Researcher: The target is a bacterial large polyvalent protein associated domain-containing protein: MKYTLKVIEPTPWSFTIEFDEDKAKHNGYDIQTLYDYTDRNVSRYGCVRIAQGTWKAADGKEVESQCLALSLLSRAGWVMRNIKSMTAFEDDCDEQVDYLDVLRRNNPERLYA

The starting nanobody, numbered sequentially along its chain, is: EVQLVESGGGLVQPGGSLRLSCAASGFPISLRIMSWVRQAPGKGLEWIGRITSLGTTKYNPSLQSLVTISRDNSKNTLYLQMNSLRAEDTATYYCARRKLSKSPFDYWGQGTTVTVSS

Modeller: Every structure and outcome here is computed, not measured in an experiment.

Researcher: Is the variant with L54V and L100F a stronger binder?

Modeller: No, it's predicted to be far weaker. In the starting design, CDR2's Leu54 packs against target Cys67, Leu70, Glu90, Val97 and Tyr99, while CDR3's Leu100 meets target Trp13 and Asp91. The variant has no reliable pose. Valine may be too short for that largely hydrophobic patch, but either edit could be responsible.

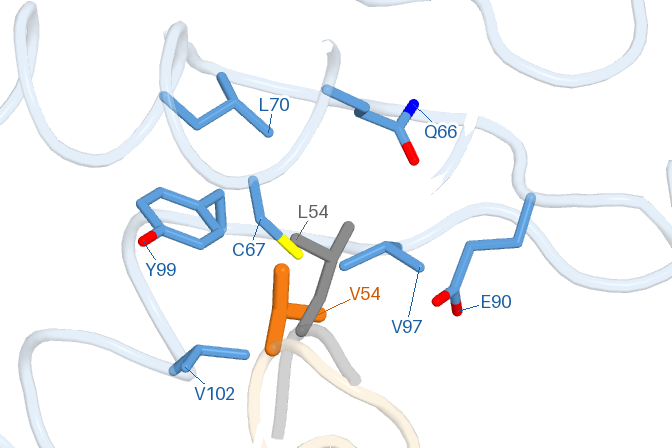
L54V is overlaid on the earlier pose near target Cys67, Leu70 and Tyr99, with the old side chain gray, the new one orange and target residues blue. Throughout, dashed lines are the polar contacts of just the one model drawn; the text follows the consensus of the predictions, so the two can differ.

Researcher: Say whether L31Y with S53M raises binding.

Modeller: It doesn't; predicted binding falls sharply. CDR1's Leu31 rests on the target's helical Val63 and Glu64, and CDR2's Ser53 hydrogen-bonds to target Glu90. Both replacements are larger and might crowd the site, though the variant can't be placed with confidence.

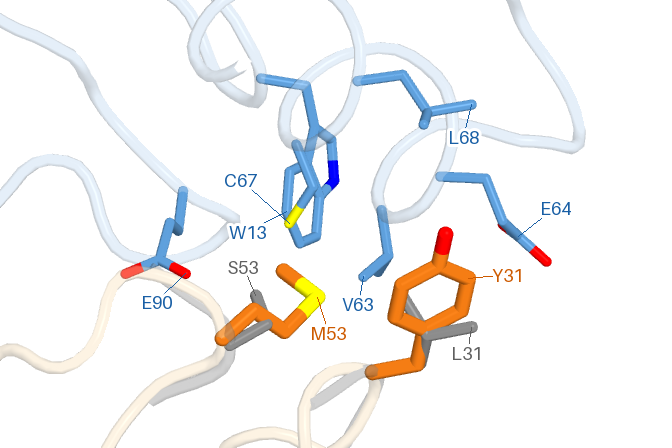
L31Y and S53M are overlaid on the earlier pose near target Val63, Glu64 and Glu90.

Researcher: Suppose T52S and L100T were present. Would this be a poorer binder?

Modeller: Yes, a poorer one in the prediction. CDR2's Ser52 keeps threonine's hydrogen bond to target Glu90 but loses its packing there. Binder Thr100 still meets target Trp13 but no longer lies against Asp91, and binder Arg50 loses its salt bridge to target Glu95.

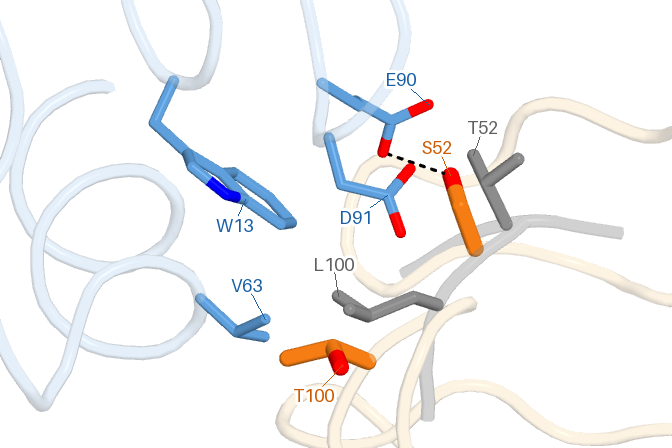
T52S and L100T appear with target Trp13, Glu90 and Asp91.

Researcher: Does the variant with L54T and K58N lose affinity?

Modeller: Yes, much of the predicted affinity is lost, and no dependable pose emerges. CDR2's Lys58 only grazes target Glu95, so the likelier cause is putting small, polar threonine where leucine covers a hydrophobic surface.

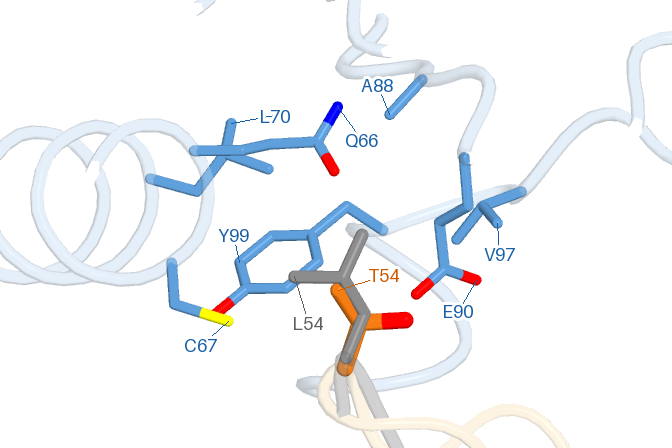
L54T is overlaid on the earlier pose near target Leu70, Val97 and Tyr99.

Researcher: Which better describes T52R with K102Y: stronger than the incumbent, still our starting design, or weaker?

Modeller: Weaker, as modelled, with an uncertain pose. Arginine removes the hydroxyl that binder Thr52 offers target Glu90 and adds considerable bulk. That may matter more than replacing CDR3's Lys102, which hardly reaches target Asp91.

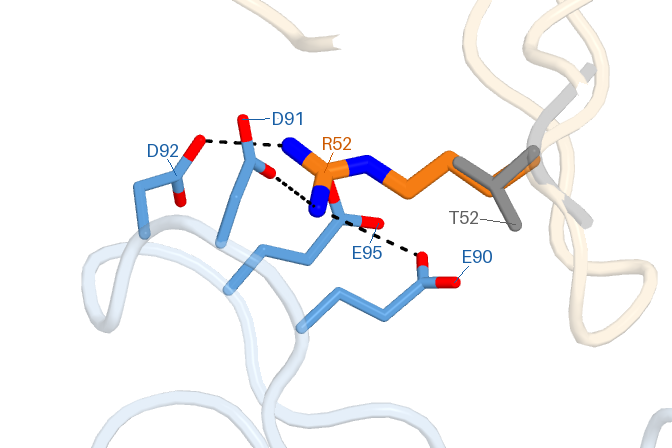
T52R appears with target Glu90, Asp91, Asp92 and Glu95.

Researcher: Is the variant with G55S and T56V a stronger binder?

Modeller: No, it's predicted to bind about as well, so the incumbent stays. In CDR2, position 55 only brushes the target helix around Val102 and Asn106, before and after. Binder Val56 sits against target Val97 as threonine does, suggesting that this contact needs no hydroxyl.

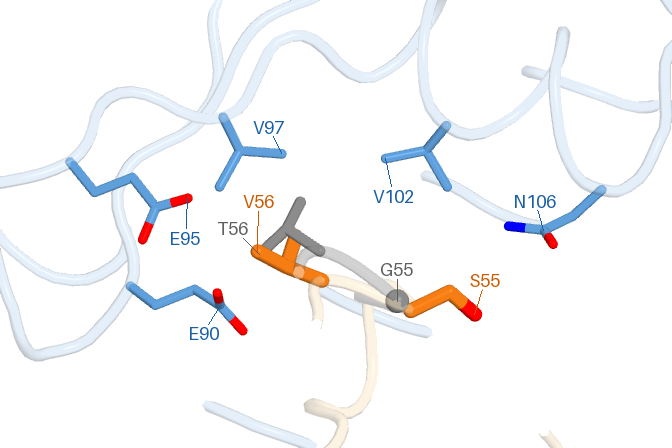
G55S and T56V appear with target Val97, Val102 and Asn106.

Researcher: Say whether L100I with S101R raises binding.

Modeller: It doesn't; it lowers predicted binding. Binder Ile100 retains the packing on target Trp13 and Asp91. In CDR3, Arg101 keeps the backbone hydrogen bond to target Asp91 and trades serine's side-chain bond for salt bridges to Asp91, Asp92 and Glu95. These favorable-looking contacts don't explain the loss.

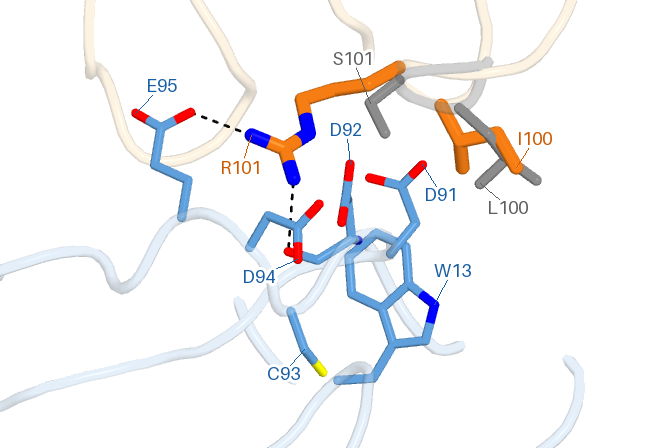
L100I and S101R appear with target Trp13, Asp91, Asp92 and Glu95.

Researcher: Suppose L31F and S53P were present. Would the binder be poorer?

Modeller: No, it's predicted to be better, and it becomes the incumbent. Binder Phe31 packs against target Glu64 and Cys67, where leucine meets Val63 and Glu64. Binder Pro53 gives up serine's hydrogen bond to target Glu90 and covers Val63 instead. Better nonpolar coverage of this helix may outweigh the lost bond, though neither edit can be credited alone.

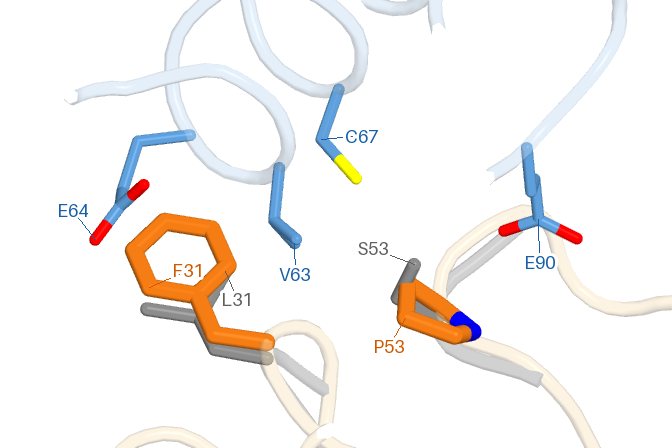
L31F and S53P appear with target Val63, Glu64, Cys67 and Glu90.

Researcher: Does adding L100Y and K102V cost affinity?

Modeller: Yes, computed affinity drops. Binder Tyr100 preserves leucine's contacts with target Trp13 and Asp91 and adds a hydrogen bond to Glu62. Binder Val102, like lysine, only skims target Asp91. The contacts give no clear reason for the decline.

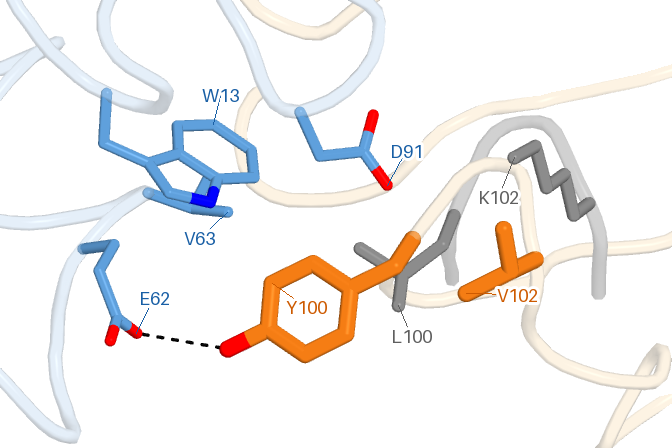
L100Y and K102V appear with target Trp13, Glu62 and Asp91.

Researcher: Is P53S with L100G stronger than the incumbent, or weaker?

Modeller: Weaker, by prediction. Serine loses proline's packing on target Val63, and glycine, lacking a side chain, scarcely reaches Trp13 or Asp91. Binder Lys102 gains a backbone hydrogen bond to target Asp91, while binder Leu54 loses the incumbent's backbone bond to target Glu90. Reduced packing in both loops is a plausible cause.

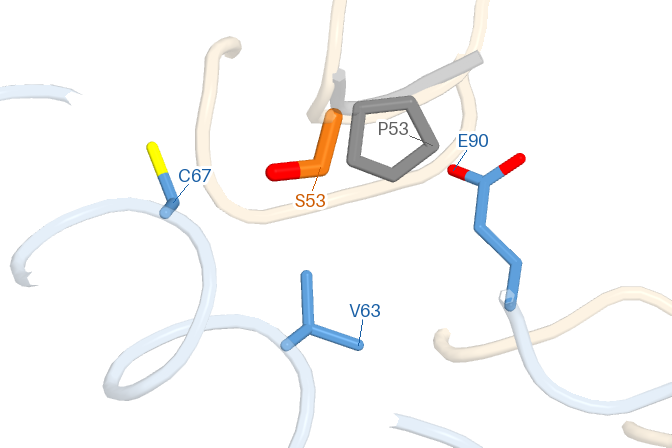
P53S appears with target Val63, Cys67 and Glu90.

Researcher: Is the variant with F31L and G55S a stronger binder?

Modeller: No, it's modelled as weaker. Binder Leu31 meets target Cys67 and Leu68 rather than Glu64 and Cys67, while binder Ser55 stays peripheral. Elsewhere, binder Pro53, Thr56 and Lys58 gain contacts, but the Arg50 salt bridge, the Leu54 backbone bond and Leu100's packing on target Asp91 disappear. G55S was part of an earlier neutral variant, so suspicion falls on losing phenylalanine.

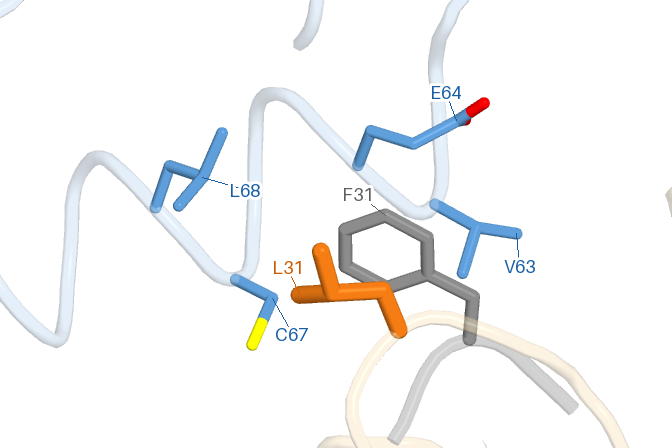
F31L appears with target Glu64, Cys67 and Leu68.

Researcher: Say whether R50T with L54M raises binding.

Modeller: It doesn't; predicted binding is far lower, with no trustworthy pose. Threonine cannot replace the salt bridge from CDR2's Arg50 to target Glu95, and flexible methionine may fit the patch around target Leu70 less well than leucine.

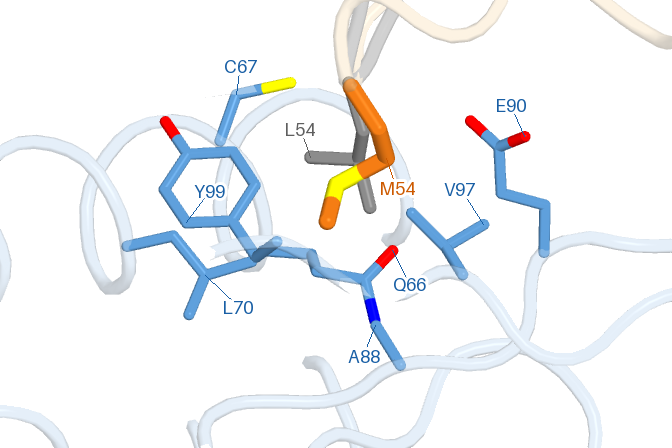
L54M appears with target Cys67, Leu70 and Tyr99.

Researcher: Suppose T52I and L54I were present. Would that make a poorer binder?

Modeller: Yes, a far poorer one in the prediction, and its placement is unresolved. Binder Ile52 has no hydroxyl for target Glu90. Binder Ile54 remains hydrophobic but branches nearer the backbone, which could spoil the fit against target Cys67 and Leu70.

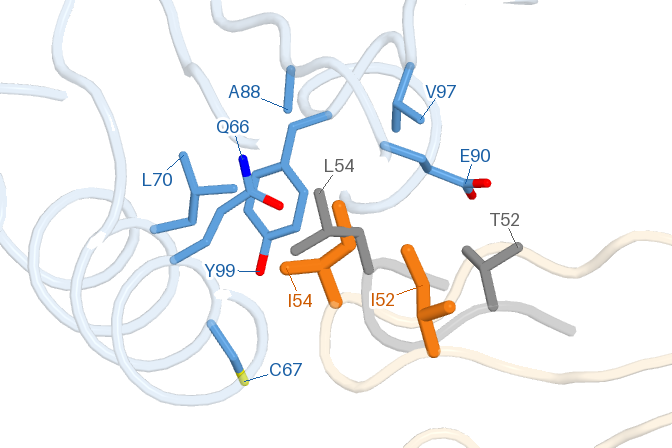
T52I and L54I appear with target Cys67, Leu70 and Glu90.

Researcher: Does the variant with L54Y and L100Y lose affinity?

Modeller: Yes, the predicted loss is large, and no pose is convincing. L100Y already features in a milder loss, so L54Y probably adds damage. Its ring may be too bulky for leucine's place between target Leu70 and Tyr99.

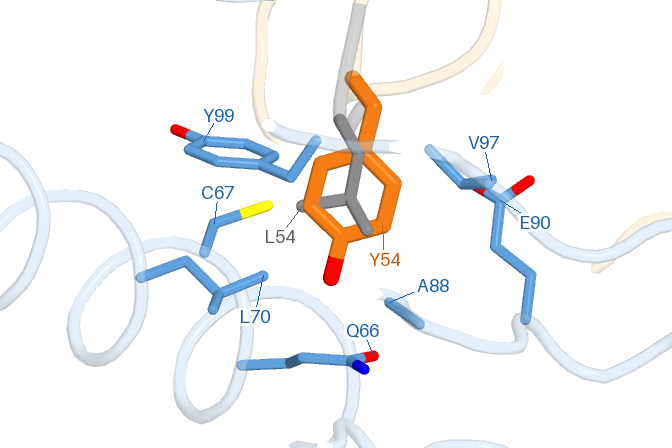
L54Y appears with target Leu70, Val97 and Tyr99.

Researcher: Which describes T52S with S101K: stronger than the incumbent, or weaker?

Modeller: Stronger, as predicted, and both edits carry forward. Binder Ser52 sheds its packing on target Glu90 but keeps the hydrogen bond. Binder Lys101 loses serine's side-chain bond to target Asp91, retains the backbone bond, lies along Asp91 and Asp92, and forms a salt bridge with Asp92. Positive charge plausibly suits this acidic loop, but arginine here and T52S each appear in losing variants, so context seems to matter.

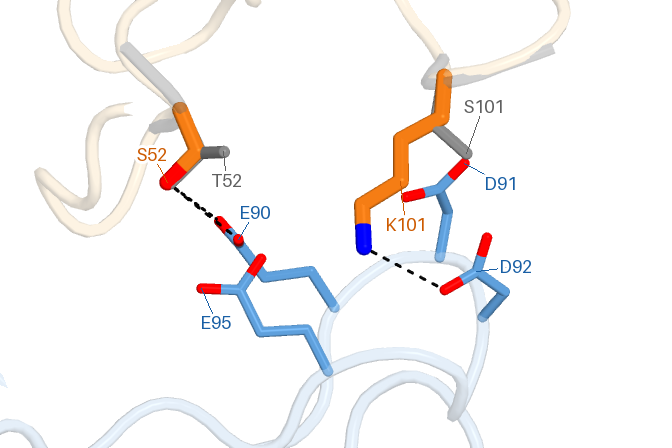
T52S and S101K appear with target Glu90, Asp91 and Asp92.

Researcher: Is the variant with I33F and T56S a stronger binder?

Modeller: Yes, it's predicted to be stronger and becomes the incumbent. CDR1's Ile33 makes no lasting contact, whereas Phe33 reaches target Glu90. Binder Ser56 keeps threonine's contact with target Val97. Binder Phe31 also gains packing on target Val63, while binder Leu54 loses it on target Val97. The new ring may fill unused space, though its effect isn't isolated.

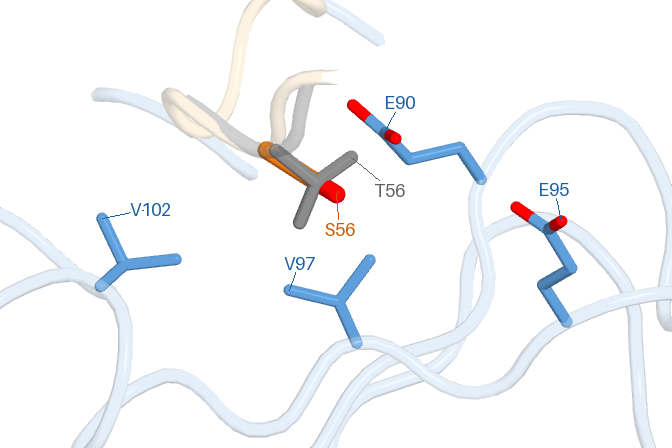
T56S appears with target Glu90, Glu95 and Val97.

Researcher: Say whether S30Y with L54M raises binding.

Modeller: It doesn't; it greatly lowers predicted binding. CDR1's position 30 stays at the fringe, near target Cys67. Binder Met54 keeps the backbone bond to target Glu90 and picks up Ala88 and Val97, but stops packing against Cys67. That shift may hurt, although the contacts hardly explain so large a drop.

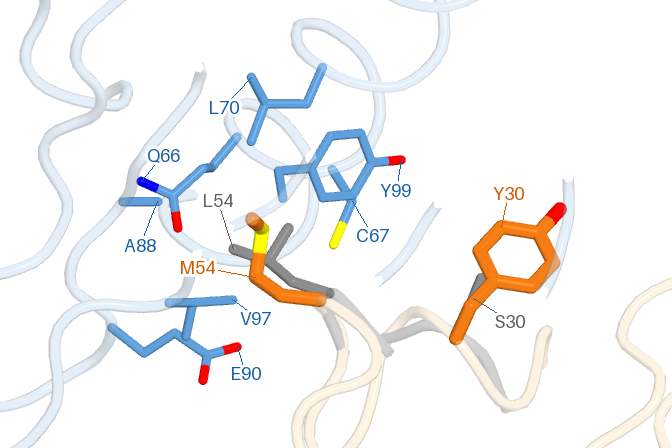
S30Y and L54M appear with target Cys67, Ala88 and Val97.

Researcher: Which design is best overall?

Modeller: The one carrying L31F, I33F, T52S, S53P, T56S and S101K. It has a confidently modelled interface and is predicted to bind far better than the start: EVQLVESGGGLVQPGGSLRLSCAASGFPISFRFMSWVRQAPGKGLEWIGRISPLGSTKYNPSLQSLVTISRDNSKNTLYLQMNSLRAEDTATYYCARRKLKKSPFDYWGQGTTVTVSS

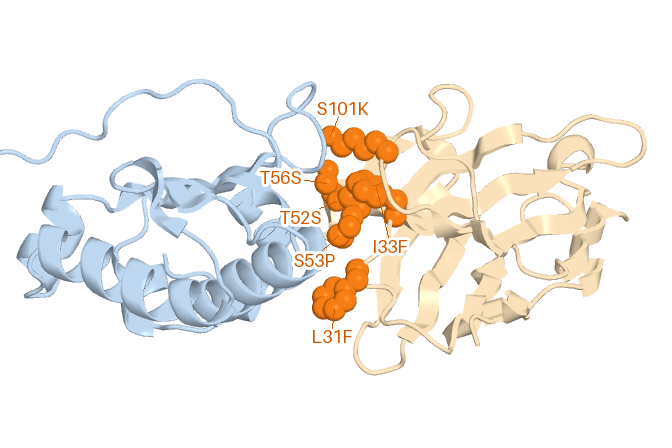
The final complex shows the target in pale blue, the binder in pale orange and the side chains changed from the start as orange spheres.

Researcher: What does this target want from a binder?

Modeller: The predictions favor keeping binder Leu54 against target Gln66, Cys67, Leu70 and Tyr99, with its backbone bonded to Glu90. They also favor a small hydroxyl side chain at binder position 52 and Phe33 against that same glutamate, with binder Phe31 and Pro53 covering the target helix around Val63.

Along the acidic loop, they favor binder Arg50 paired with target Glu95, binder Lys101 with target Asp92, and binder Leu100 against target Asp91. Binder position 56 appears to accept several small side chains.

Above all, they argue against replacing Leu54: every variant that does so fares far worse, even with similar hydrophobic residues. Bulky residues at 52 and replacements at 100 also accompany losses. Because the edits come in pairs, these preferences remain inferences, and extra hydrogen bonds or salt bridges alone don't ensure better predicted binding.